How does a binder grip a surface made largely of polar and charged side chains? This site on the POTRA domain of Streptococcus suis cell division protein DivIB offers helices and loops with scattered nonpolar footholds, and burying its polar groups means replacing their hydrogen bonds to water. The binder is a nanobody. Every complex here is modelled, so all outcomes are predictions rather than measurements.

Target sequence: SKKKQIEVVGNERLTAEQVENYSLISPDDYNVTIALHADAYAKNIKKNSSSVETATIKFQFPATFTIHIKEY

Starting nanobody: QVQLVESGGALVQPGGSLRLSCAASGFTFSDFNMRWYRQAPGKEREWVAGINSVGSVTSYEDSVEGRFTISRDDARNTVYLQMNSLKPEDTAVYYCAAKRWTSGGGSESYWGQGTQVTVSS

Backbone model:
């Protein structure tokens, strides 16, 4: 499936939109492909923003990605 | 009206190099993450490379890392793919895409029509 929902948790100064864009997750790529490379997408968030201390991404069946961040 | 126009595809010998260009118009280029995809005959389209809106973060599919380089020039509204050490398995139509997430959970994706790259003796 290509339909997906991203939930961002732990953002304080950053908006969900900013975190979503920092991840470089494609809105219309296959969910399975994204989930298999979740660590790389989480790493992109930290590379894009020096205010992010940690980032993790979890896939929740059937189509939800939860991005957990901690800002400094 | 949004346009993404790829160019630079050609026939090249194995080991050769090509530079693809993707000229964008009709949207605020600096707001978008840019990507290259490719599709070989009989295969699904696959992601190749990506670059964030400010150009500070790049990422690559494993089989092209170290050989391909994505870059962007916001003054020319253009994204590039420098392709070195080309192999026959790189033969595909290469597509440029512009993508972003927007407020309220929405998103925008735009696609070009593709440019053919053929790597053959």
């Amino acid at each position: 499936s290509k339909k997906k929902q991203i939930e961002v948790v732990g953002n304080e100064r950053l908006t969900a939109e900013q975190v979503e864009n920092y991840s470089l997750i494609s809105p219309d790529d296959y969910n399975v492909t994204i989930a298999l490379h979740a660590d790389a997408y989480a790493k992109n968030i930290k590379k894009n923003s020096s205010s992010v201390e940690t980032a993790t991404i979890k896939f929740q069946f059937p189509a939800t990605f939860t991005i957990h961040i901690k800002e400094y | 009206q949004v346009q993404l126009v790829e160019s630079g595809g050609a026939l090249v010998q194995p080991g050769g190099s090509l530079r693809l260009s993707c000229a964008a118009s009709g949207f605020t280029f600096s707001d978008f993450n840019m990507r290259w995809y490719r599709q070989a005959p009989g295969k699904e389209r696959e992601w190749v490379a990506g670059i964030n809106s400010v150009g500070s973060v790049t990422s690559y599919e494993d089989s092209v890392e170290g050989r391909f380089t994505i870059s962007r020039d916001d003054a020319r509204n253009t994204v590039y793919l420098q392709m070195n050490s080309l192999k026959p398995e790189d033969t595909a139509v290469y597509y440029c895409a512009a993508k972003r997430w927007t407020s309220g959970g929405g998103s925008e994706s735009y696609w070009g029509q593709g440019t053919q790259v053929t790597v053959s003796s």

Numbering runs sequentially along each chain, not by an antibody scheme. All changes are in the binder, and each variant is made from and compared with the running best, initially the starting design.

## Variant 1

In CDR3, Lys99 forms a salt bridge with target Asp28, while Trp101 lies against target Lys4, Ile6, Glu20, Asn21 and Pro27. What do K99L and W101R do?

Result: Predicted affinity falls sharply, and no reliable pose emerges. Losing the broad aromatic contact is a plausible cause, though neither change is isolated.

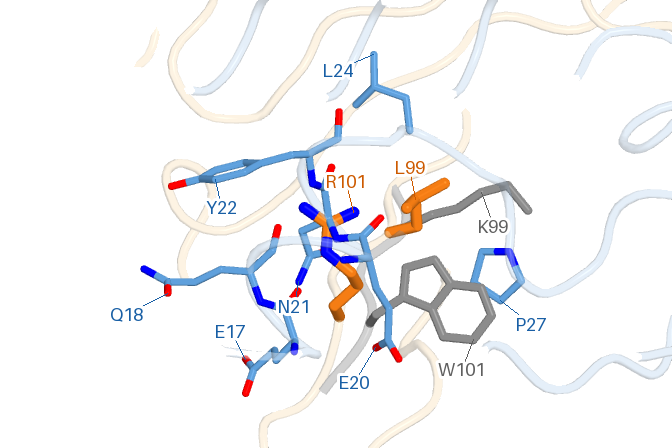
K99L and W101R overlaid on the earlier pose near target Asn21 and Pro27, with old side chains gray, new ones orange and target residues blue. These views use one predicted model apiece and draw its polar contacts as dashes; the text counts only contacts that most of the models share.

## Variant 2

Val57 in CDR2 rests on target Lys47 and Asn48. In CDR3, Thr102 grazes target Glu17, to which Ser103's backbone hydrogen-bonds. How do V57N, T102K and S103A fare?

Result: There is a large predicted loss. Asn57 hydrogen-bonds to both of valine's partners, but Lys102 and Ala103 only brush Glu17. The new bonds may not repay the cost of burying an amide.

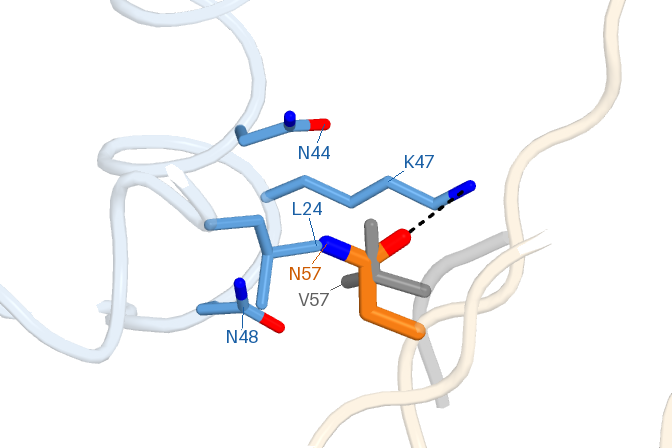
V57N beside target Lys47 and Asn48.

## Variant 3

Phe32 in CDR1 makes no lasting contact, and Ser109 in CDR3 just skims target Pro27 and Asp28. What follows from F32Y and S109T?

Result: The pair is predicted to be very harmful, leaving the binder's placement uncertain. The old contacts do not explain why.

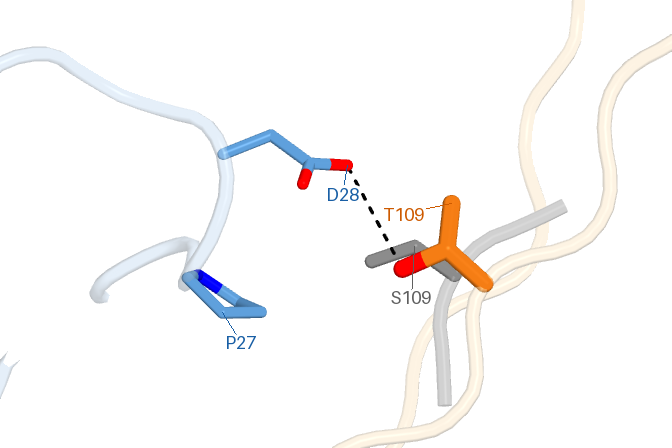
S109T near target Pro27 and Asp28.

## Variant 4

In CDR2, Asn52 touches target Leu24 and hydrogen-bonds to target Asn48, while Gly55 has no regular partner. What happens with N52S and G55R?

Result: Predicted affinity rises, and this becomes the running best. Ser52 keeps both interactions, and Arg55 leans on Asn48. Binder Val54 now meets target Tyr22, and binder Ser109 takes over Trp111's hydrogen bond to target Asp28. A broader CDR2 footprint may account for the gain.

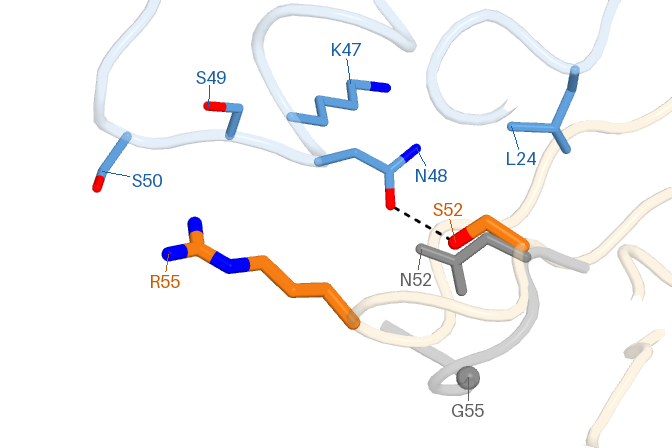
N52S and G55R near target Leu24 and Asn48.

## Variant 5

In CDR3, Glu108 has no consistent contact, and Ser109 hydrogen-bonds to target Asp28. How does the site respond to E108Y and S109W?

Result: A large predicted loss follows, with no dependable pose. Tryptophan may crowd the spot where serine's small hydroxyl meets the carboxylate.

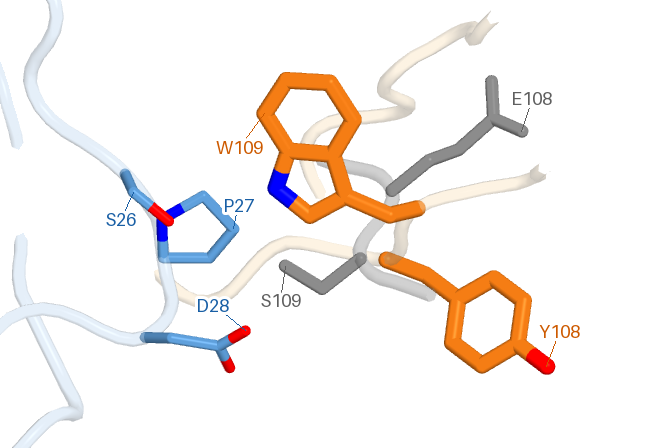
E108Y and S109W near target Ser26, Pro27 and Asp28.

## Variant 6

Binder Lys99 contacts target Ser26, Pro27 and Asp28, and Trp101 hydrogen-bonds to the backbone of target Ile25. What if K99R and W101R put arginine at both positions?

Result: Predicted affinity drops steeply, and the pose is unresolved. Because position 99 stays positive, suspicion falls on Arg101, shared with variant 1, although it is never tested alone.

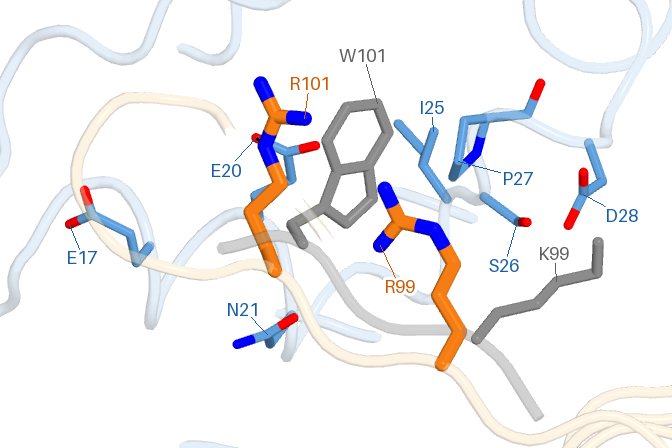
K99R and W101R near target Asn21, Ile25 and Asp28.

## Variant 7

Gly50 in CDR2 grazes target Leu24, Lys99 pairs with target Asp28, and Ser103's backbone bonds to target Glu17. What comes of G50Y, K99Y and S103N?

Result: A predicted gain makes this the running best. Tyr50 contacts target Leu24 and Tyr41 and hydrogen-bonds to target Asn44. Tyr99 lies along the target loop from Leu24 to Pro27, bonding to Leu24's backbone, while Asn103 retains the Glu17 bond. Binder Asn33, Arg35 and Tyr37 also gain hydrogen bonds. Tyrosine plausibly suits this mixed surface by combining a ring with a hydroxyl, but the credit belongs to the set.

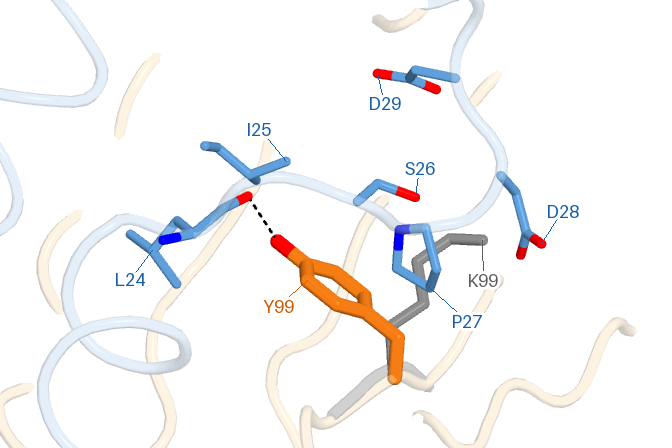
K99Y beside target residues Leu24 to Asp29.

## Variant 8

Binder Tyr50 and Tyr99 both touch target Leu24, and Asn103 bonds to target Glu17. What do Y50G, Y99E and N103S do?

Result: They are predicted to be harmless, and variant 7 remains the running best. Gly50 loses contact and Ser103 only brushes Glu17, but Glu99 hydrogen-bonds to target Ser26 and touches Pro27. This is variant 4 with glutamate at 99, so lysine's salt bridge appears dispensable.

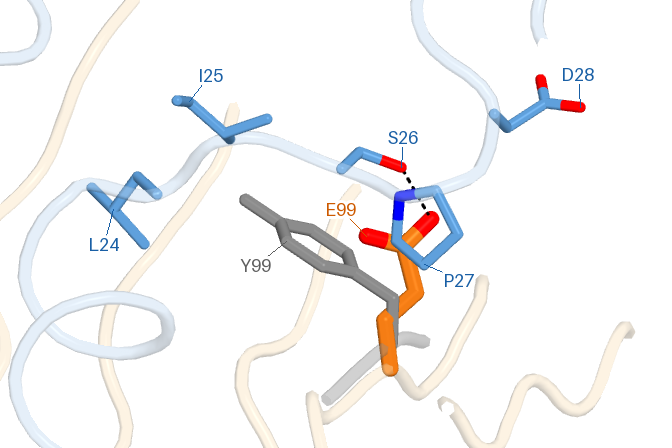
Y99E near target Ser26 and Pro27.

## Variant 9

In CDR3, Arg100 lightly touches target Asn21, and Gly106 has no stable partner. How do R100L and G106A turn out?

Result: The predicted loss is large, and the binder finds no clear pose. Contacts offer no explanation, though the loop's shape might depend on these residues.

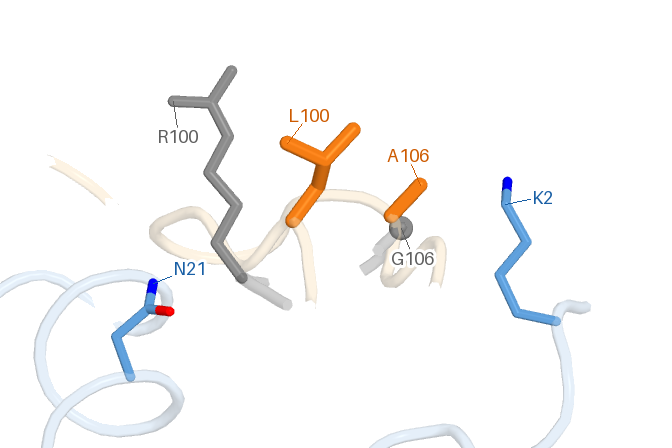
R100L and G106A overlaid on the earlier pose, with target Lys2 and Asn21.

## Variant 10

Binder Tyr50 reaches target Leu24, Tyr41 and Asn44, while Trp101 covers a patch including target Ile6, Asn21 and Pro27. What is the effect of Y50T and W101I?

Result: Predicted affinity holds roughly level, and the running best stands. Thr50 keeps the Leu24 contact, and Ile101 meets target Glu17, Glu20 and Asn21. Binder Arg35 and Tyr37 lose hydrogen bonds, but framework Arg45 gains a salt bridge to target Asp28, which may compensate.

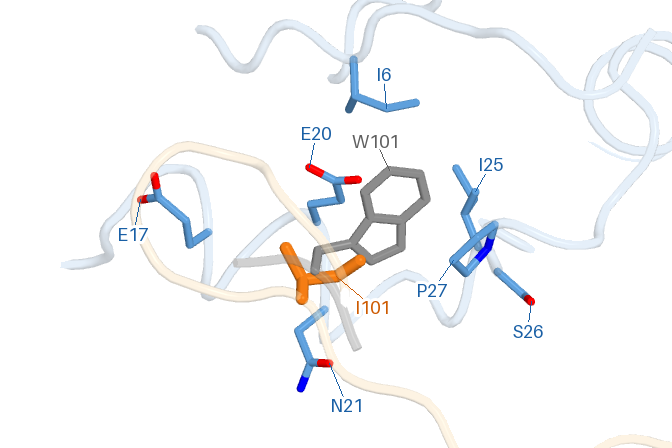
W101I near target Glu17, Glu20 and Asn21.

## Variant 11

Binder Tyr50 bonds to target Asn44, Val57 sits on target Lys47 and Asn48, and Trp101 bonds to target Ile25. What about Y50W, V57I and W101I?

Result: Together they are predicted to be very harmful. The Asn44 and Ile25 bonds disappear, as do bonds from binder Asn33, Arg35 and Tyr37, while Ile57 keeps valine's partners. Since variant 10 tolerates Ile101, added bulk at 50 or 57 is the likelier cause.

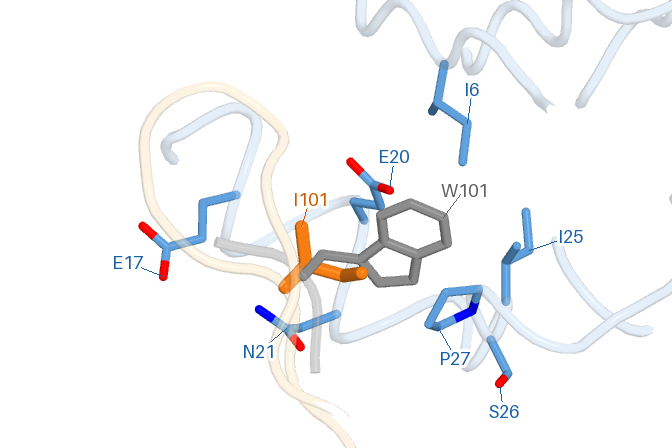
W101I near target Glu20, Asn21 and Ile25.

## Variant 12

Binder Tyr50 touches target Tyr41, Tyr99 follows the target's Leu24 loop, and Asn103 bonds to target Glu17. Where do Y50G, Y99D and N103S lead?

Result: Predicted affinity is about unchanged, so variant 7 stays. Gly50 loses contact, Ser103 keeps the backbone bond, and Asp99 touches target Pro27. Tolerance of an acid so close to target Asp28 again suggests that position 99 needs no positive charge.

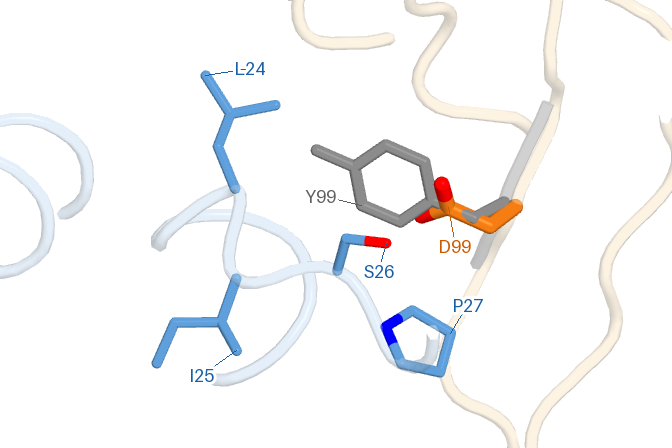
Y99D beside target residues Leu24 to Pro27.

## Variant 13

Binder Arg55 rests against target Asn48, and Asn103 meets target Glu17 through its backbone. How do R55Y and N103I perform?

Result: Predicted affinity falls a long way, without a trustworthy pose. More hydrophobic side chains may be poorly suited to these polar neighbours.

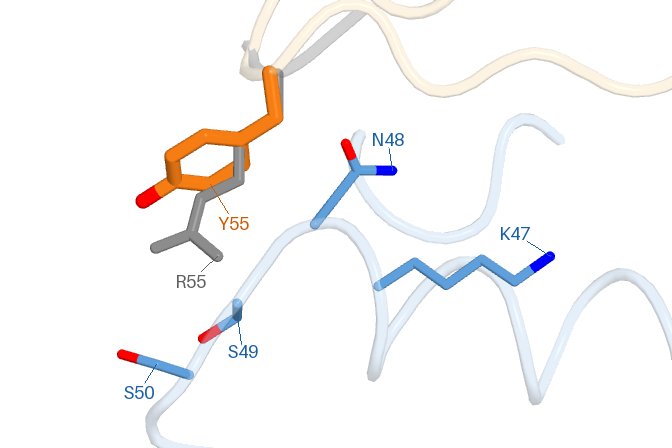
R55Y overlaid on the earlier pose near target Lys47 and Asn48.

## Variant 14

Binder Val57 contacts target Lys47 and Asn48, and Arg100 skims target Asn21. What do V57Y and R100S bring?

Result: They bring a large predicted loss and no settled pose. Tyrosine may be too big for valine's place, or Arg100, also replaced in variant 9, may support CDR3.

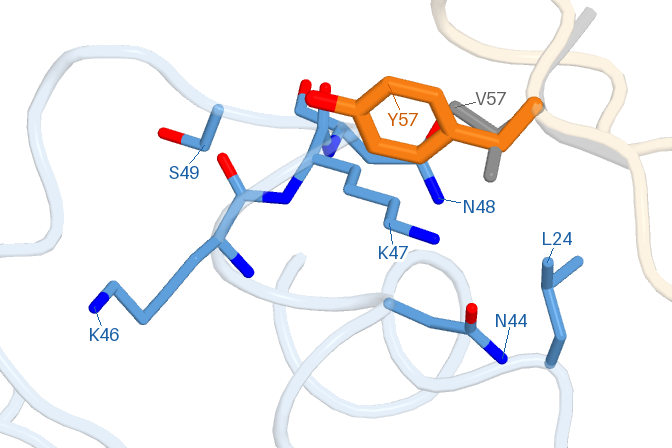
V57Y overlaid on the earlier pose near target Lys47 and Asn48.

## Variant 15

In CDR2, Val54 touches target Tyr22, and Val57 touches target Lys47 and Asn48. What happens when V54I and V57L add a carbon to each?

Result: The pair is predicted to do substantial harm. The binder shifts, neither new residue holds a contact, and binder Tyr50 leaves target Tyr41. This suggests that CDR2 has little room to spare.

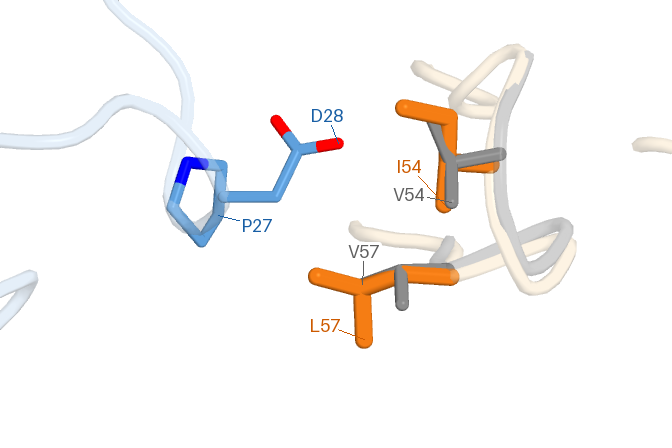
V54I and V57L, with the old binder overlaid on the new pose and target Pro27 and Asp28 drawn.

## Variant 16

Binder Arg55 lies on target Asn48, and Ser109 bonds to target Asp28. How do R55Y and S109Y compare?

Result: Predicted affinity falls markedly. Tyr109 bonds to target Ser26 and touches Pro27 and Asp28, but Tyr55 merely grazes target Gln18. Binder Arg35 and Tyr50 lose their hold on target Tyr41, and binder Tyr37 its bond to target Asp29. These losses probably outweigh the new contacts.

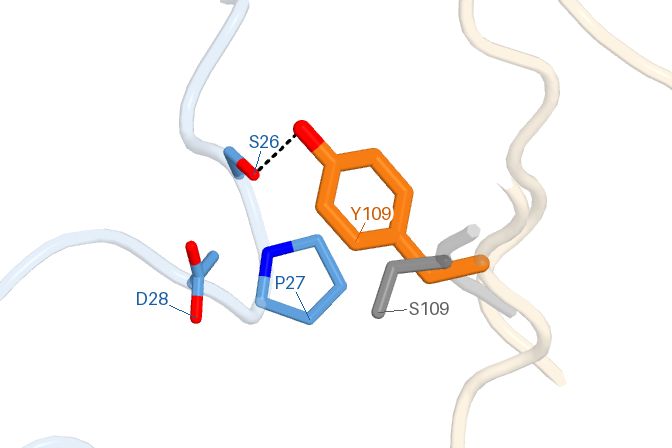
S109Y beside target Ser26, Pro27 and Asp28.

## What this target wants

The overall best is variant 7, carrying G50Y, N52S, G55R, K99Y and S103N, with a large predicted gain over the start.

Final sequence: QVQLVESGGALVQPGGSLRLSCAASGFTFSDFNMRWYRQAPGKEREWVAYISSVRSVTSYEDSVEGRFTISRDDARNTVYLQMNSLKPEDTAVYYCAAYRWTNGGGSESYWGQGTQVTVSS

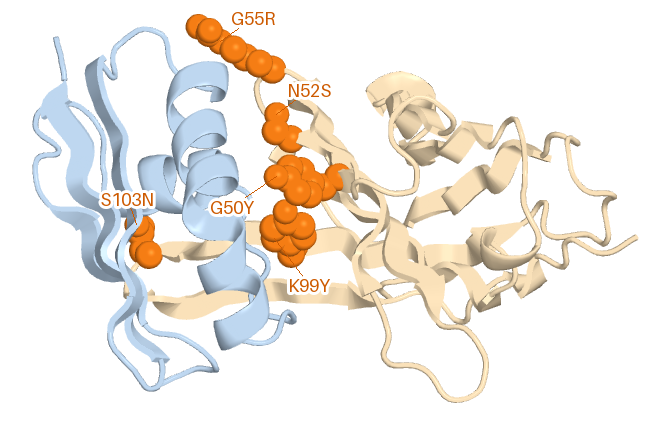
The final complex, with the target pale blue, the binder pale orange and side chains that differ from the start as orange spheres.

The predictions favor covering the target loop from Leu24 to Asp29 with both packing and hydrogen bonds. Binder Tyr50, Tyr99 and Trp101 supply broad contact, while Asn33, Arg35, Tyr37, Ser109 and Trp111 supply polar partners. The rings are replaceable in some combinations: glycine at 50 with an acid at 99, or threonine at 50 with isoleucine at 101, fares about as well.

Around target Asn48 and Tyr22, the predictions favor a CDR2 with small, polar Ser52, long, charged Arg55 and compact valines at 54 and 57. They argue against arginine at 101, tyrosine at 55, larger residues at 109, and replacing Val57 or Arg100. Each of those warnings is an inference from changes made in combination.